# A nanobody against a PaaI family thioesterase

The target is a PaaI family thioesterase from Planctomycetota, possibly a single domain of the protein: MTLPIDPVATMPVSALLGLVFVERSASEAVLELPLRAELLQGQGRVHGGILATLADTAAVWLLLPQVAEGHTLTSIEFKLNFVRPAVLERGPVRALAKLVRRGRAVALADVELSQQGQLVAKGLFTYLQPELDERGGV

The starting binder is a nanobody (VHH) of 117 residues: QVQLQESGGGLVEAGGSLRLSCLGSGLTLRYIAVGWFRQAPGKEREFVASIVLIFGYTNYADSVKGRFTISRDNAKNTVYLQMSSLKPEDTAVYYCAGAKRNDFDVWGQGTQVTVSS

Numbering runs sequentially along each chain, not by an antibody scheme. All structures and outcomes described here are computed, and none comes from an experiment.

The site on the target is largely nonpolar. It includes the N-terminal stretch from Met1, helical residues such as Pro7, Trp61, Leu64 and Pro65, and a strand containing Val20, Phe21, Val22 and Arg24. In the starting model, the binder's CDR1 forms backbone hydrogen bonds to Arg24, CDR2 lies against the helices, and CDR3 and the framework meet the N-terminal stretch. Each mutant is made from, and compared with, the best design so far, called the reference.

## 1. R101W and N102Y

With R101W and N102Y in CDR3, the binder is predicted to bind worse. In the reference, Arg101 only grazes the target around Asp6 and Val20, while Asn102 rests against the target's Asp6 and shares a backbone hydrogen bond with its Leu3. The mutant cannot be placed reliably on the target. Adjacent aromatic rings may be too bulky here, but their effects cannot be separated.

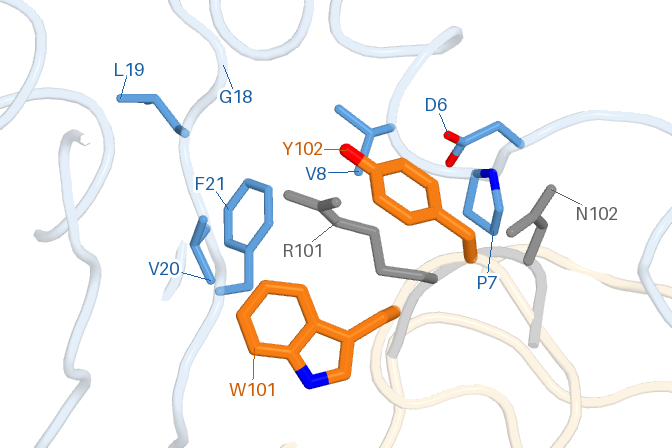
R101W and N102Y laid onto the reference pose near the target's Asp6, Pro7 and Val20, with old side chains gray, new ones orange and target residues blue. Only one of the repeated predictions is pictured each time, with dashes for its possible hydrogen bonds; the text follows the consensus of the predictions, so the two can differ.

## 2. R30G and S50V

The pair R30G, in CDR1, and S50V, in CDR2, is disfavored by the calculation. Both original residues are marginal to the interface: Arg30 brushes the target's Arg24, and Ser50 its Leu3. The mutant's binding mode is uncertain, and such light contacts do not explain the result.

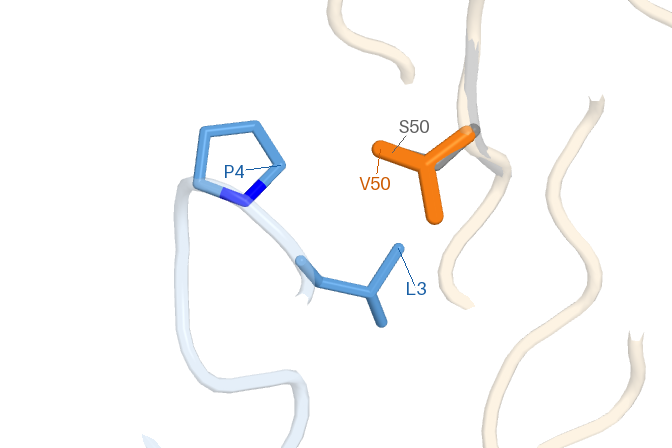
S50V laid onto the reference pose, beside the target's Leu3 and Pro4.

## 3. G35K and N102F

Combining G35K at the end of CDR1 with N102F lowers predicted affinity. Gly35 lies just within reach of the target's Leu3, to which Asn102 is bonded through the backbone. No dependable pose emerges. A long, charged lysine may not fit where glycine sat, or phenylalanine may suit the spot beside the target's Asp6 less well than a small polar amide.

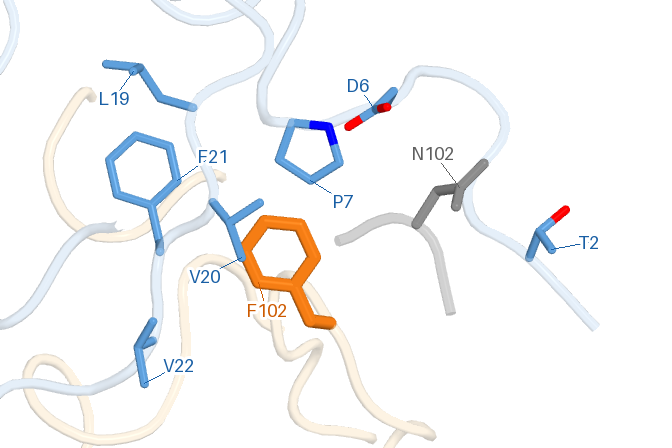
N102F laid onto the reference pose, near the target's Asp6, Pro7 and Val20.

## 4. I32V and R101F

The mutant carrying I32V in CDR1 and R101F in CDR3 is predicted to bind worse. Ile32 sits against a hydrophobic cluster formed by the target's Pro7, Phe21 and Trp61. Valine, shorter by a carbon, might fill that space less fully, but the pose is unresolved and the exchange of the lightly engaged Arg101 for a ring could equally be responsible.

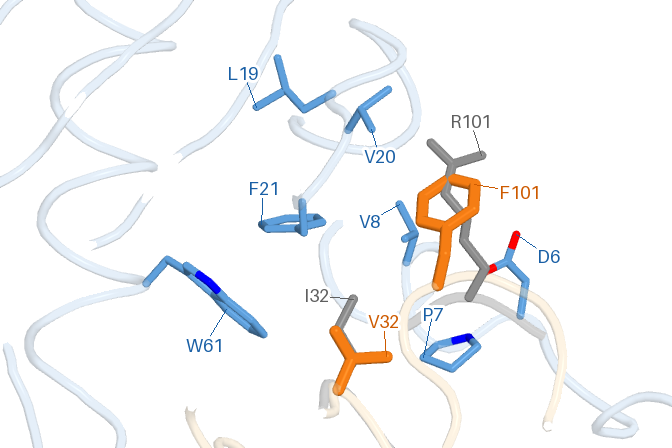
I32V and R101F laid onto the reference pose, with the target's Pro7, Val20, Phe21 and Trp61.

## 5. R30P

R30P is predicted to be harmful. Arg30 has only its glancing contact with the target's Arg24, yet the mutant gives no trustworthy pose. Proline restricts the backbone and lacks an amide hydrogen, so it might disturb the neighboring binder residues Thr28 and Leu29, both hydrogen-bonded to Arg24.

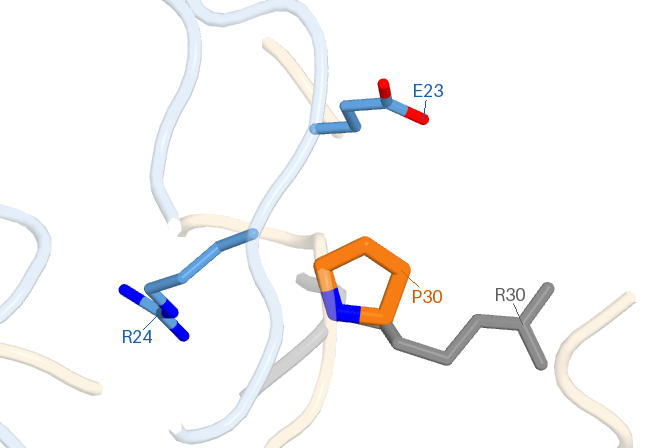
R30P beside the target's Glu23 and Arg24.

## 6. R101K

Predicted affinity is lower with R101K. Arg101 skims the target's Leu3, Asp6, Pro7, Val8 and Val20, and with lysine the complex is no longer modelled with confidence. Since the positive charge is kept, arginine's shape or hydrogen-bonding capacity may matter, although its faint contacts do not show how.

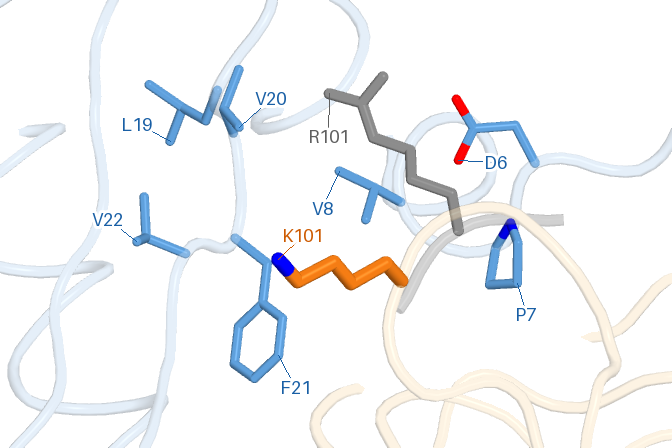
R101K near the target's Asp6, Pro7, Val8 and Val20.

## 7. I54L

The calculation disfavors I54L in CDR2. Ile54 lies against the target's helical residues Trp61, Leu64 and Pro65. Leucine is the same size and similarly hydrophobic, but branches farther from the backbone, and it yields no reliable pose. Shape may therefore count for more here than hydrophobicity.

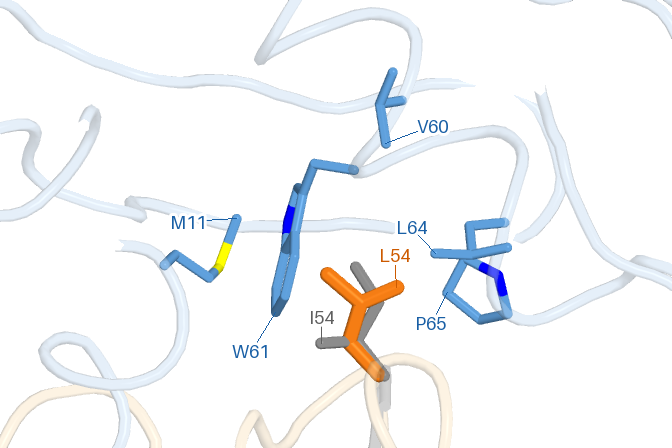
I54L laid onto the reference pose, facing the target's Trp61, Leu64 and Pro65.

## 8. I54G and A99Y

With I54G in CDR2 and A99Y in CDR3, the binder is predicted to bind better, and this mutant becomes the reference. Gly54 gives up isoleucine's contact with the target's Trp61 and only brushes Leu64 and Pro65. Ala99 scarcely reached the target's Leu3, whereas Tyr99 lies against its Pro7, a favorable pairing of an aromatic ring with proline.

The pose also shifts. The binder's Tyr31 gains a backbone hydrogen bond to Arg24, its Phe55 meets Trp61, and its Asn59 meets Ile5, while Asn102 loses its bond to the target's Leu3. Removing bulk in one loop and adding it in another plausibly lets the nanobody reseat itself, but neither edit can be credited alone.

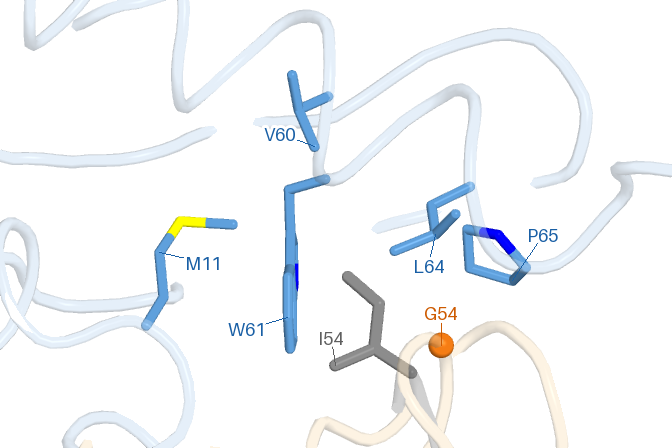
I54G beside the target's Trp61, Leu64 and Pro65.

## 9. I32L

I32L is predicted to be helpful and is carried forward in the new reference. In the shifted pose, Ile32 touches the target's Phe21 and Trp61. Leu32 keeps both and also reaches Met11, although the binder's Phe55 loses contact with Trp61. Leucine's more distant branch point seems to fit this hydrophobic cluster better. The same exchange was disfavored at position 54, so even a conservative edit depends on its surroundings.

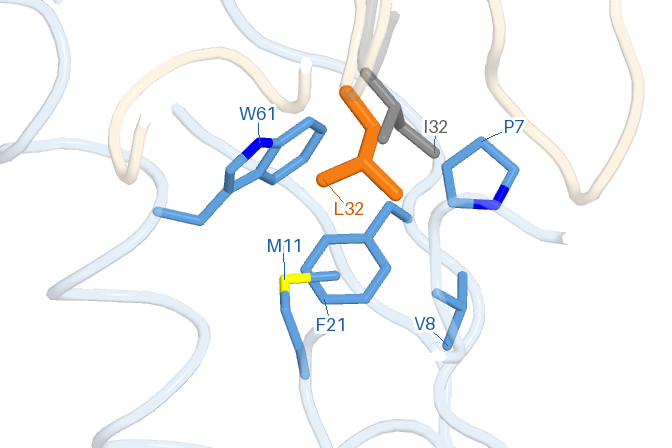
I32L among the target's Met11, Phe21 and Trp61.

## 10. L32Y and V52L

Predicted affinity is far lower with L32Y in CDR1 and V52L in CDR2. In the reference, Leu32 nestles among the target's Met11, Phe21 and Trp61, and Val52 rests on its Pro7. The mutant has no credible pose. Both edits add volume at the center of the interface, so crowding is a reasonable inference, from either or both.

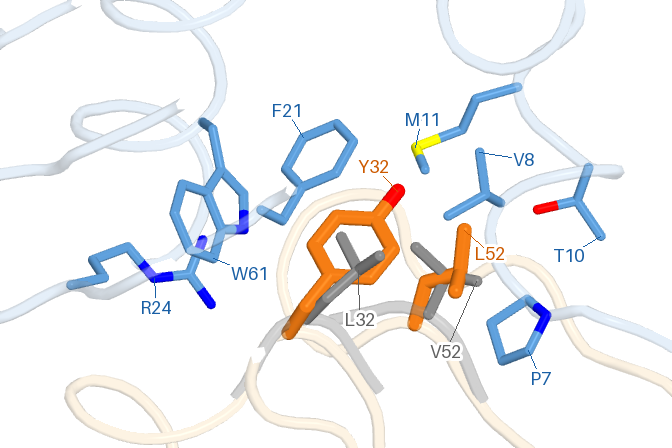
L32Y and V52L laid onto the reference pose, with the target's Pro7, Met11, Phe21 and Trp61.

## 11. D103E

D103E in CDR3 is favored by the calculation, and the mutant takes over as the reference. Neither aspartate nor glutamate makes lasting contact with the target. Elsewhere, the binder's Phe55 regains Trp61 and its Lys100 comes to rest against Phe21. The longer side chain may alter how CDR3 sits, but no direct contact accounts for the gain.

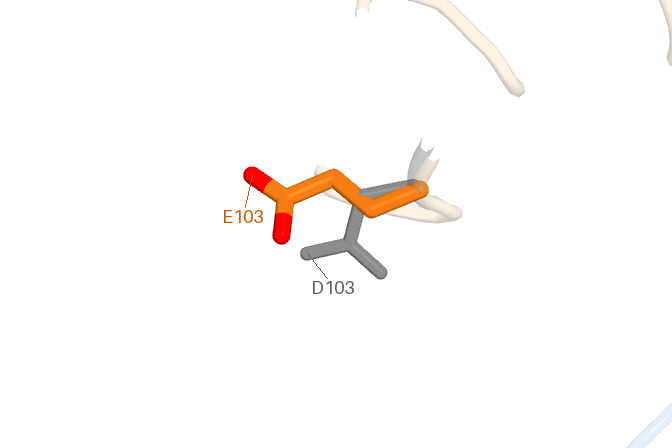
D103E, with no target residue close enough to be drawn.

## 12. R101E

The R101E mutant is predicted to bind far worse. In the current reference, Arg101 forms a backbone-to-backbone hydrogen bond with the target's Phe21 and lies against its Val22. Glu101 preserves both interactions, but the binder's Lys100 loses Phe21 and its Phe104 loses Pro4. The reversed charge may be repelled by the target's nearby Glu23 or may unsettle CDR3. Charge is probably not the only factor at this position, since lysine was also disfavored in the starting design.

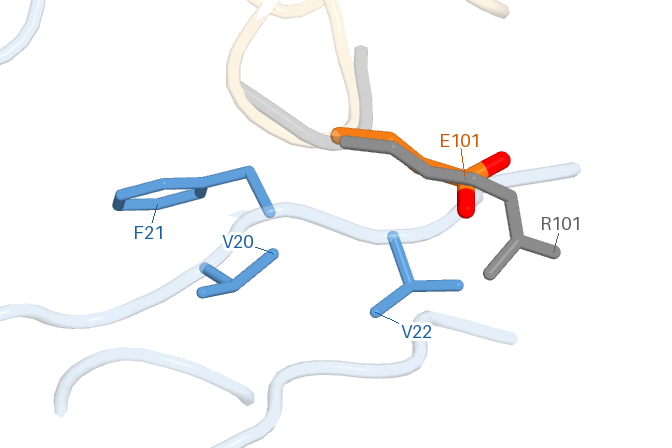
R101E alongside the target's Val20, Phe21 and Val22.

## 13. L32T

L32T is predicted to be very harmful. Thr32 still touches the target's Phe21 and Trp61 but exchanges Met11 for Pro7, and the pose shifts. The binder's Val52 and Tyr57 also lose Met11, and its Phe37 loses Pro4. New contacts from Asn74, Tyr99 and Phe104 to the target's Pro65, Leu3 and Met1, respectively, do not compensate. A short, polar side chain appears unable to support the nonpolar packing around Met11.

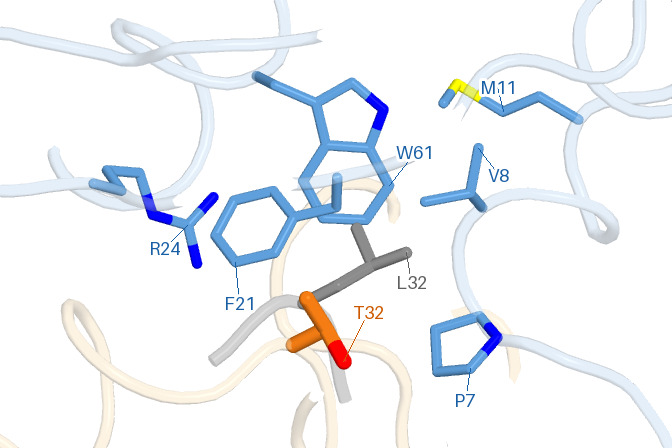
L32T near the target's Pro7, Met11, Phe21 and Trp61.

## 14. L29S

L29S in CDR1 lowers predicted affinity. Ser29 retains the backbone hydrogen bond to the target's Arg24 but loses leucine's contacts with Ala26 and Gln66. The binder's Phe55 and Lys100 also come away from Trp61 and Phe21. Although its Arg101 gains a salt bridge to the target's Glu23, the lost packing apparently matters more.

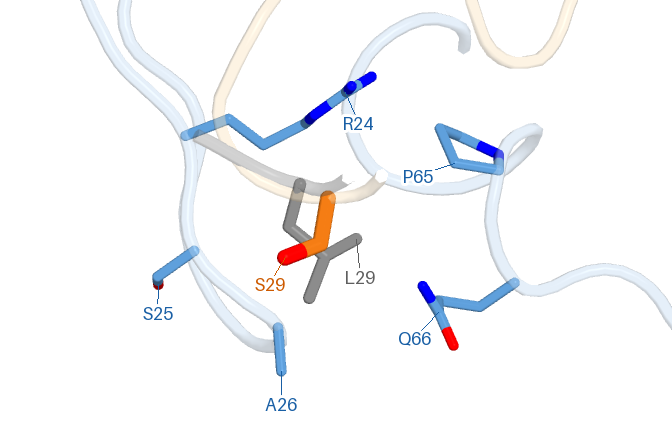
L29S near the target's Arg24, Ala26 and Gln66.

## 15. R30D

The R30D mutant is predicted to bind worse. Arg30 grazes the target's Phe21 and Arg24, whereas Asp30 grazes Arg24 and Trp61, without forming a salt bridge to the arginine. The binder's Arg101 again pairs with Glu23, but its Lys100 loses Phe21 and its Phe104 loses Pro4. Every mutant that replaces Arg30 is disfavored, which suggests an indirect role that its own contacts do not reveal.

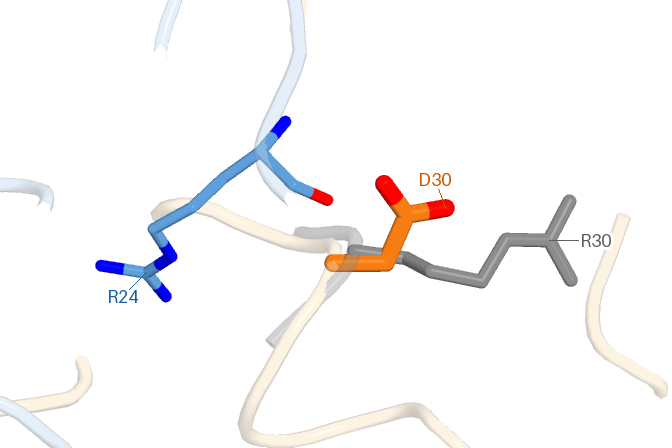
R30D beside the target's Arg24.

## The best design and what the target wants

The best design is mutant 11, which carries I32L, I54G, A99Y and D103E. It is predicted to bind far better than the starting nanobody, and its interface is modelled with confidence.

Its sequence is: QVQLQESGGGLVEAGGSLRLSCLGSGLTLRYLAVGWFRQAPGKEREFVASIVLGFGYTNYADSVKGRFTISRDNAKNTVYLQMSSLKPEDTAVYYCAGYKRNEFDVWGQGTQVTVSS

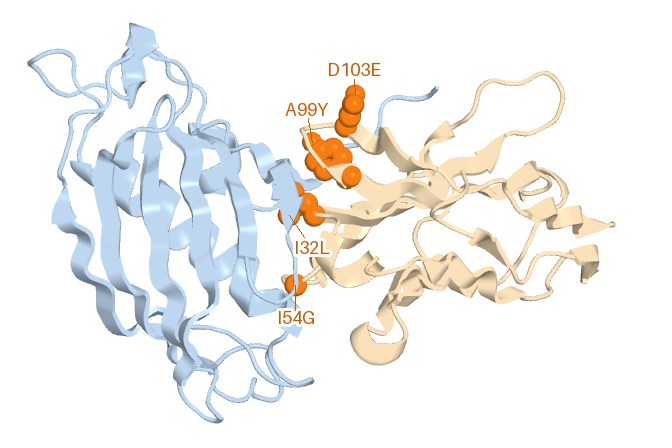
The whole final complex, with the target pale blue, the binder pale orange and the side chains that differ from the start as orange spheres.

The predictions favor a closely fitted hydrophobic center. Binder position 32 does best with leucine, set against the target's Met11, Phe21 and Trp61. Around it, the binder's Val52, Phe55 and Tyr57 also cover Met11, with Phe55 extending to Val60, Trp61 and Leu64. Glycine at 54 is favored together with tyrosine at 99, which in the final model lies on the target's Pro7 and hydrogen-bonds to its Asp6.

Along the target's strand, the predictions favor leucine at binder position 29, which combines a backbone bond to Arg24 with side-chain packing, and arginine at 30 and 101. Glutamate is preferred to aspartate at 103, apparently indirectly. The binder's Phe37, Phe47, Phe104 and Trp107 supply an aromatic surface for the target's Met1 and Pro4, though these positions were not varied.

The predictions argue against small polar residues at 29 and 32, leucine at 54, proline or aspartate at 30, and lysine or glutamate at 101. Added bulk at 32 and 52, and aromatic rings at 101 or 102, are also disfavored, but on the evidence of paired edits only.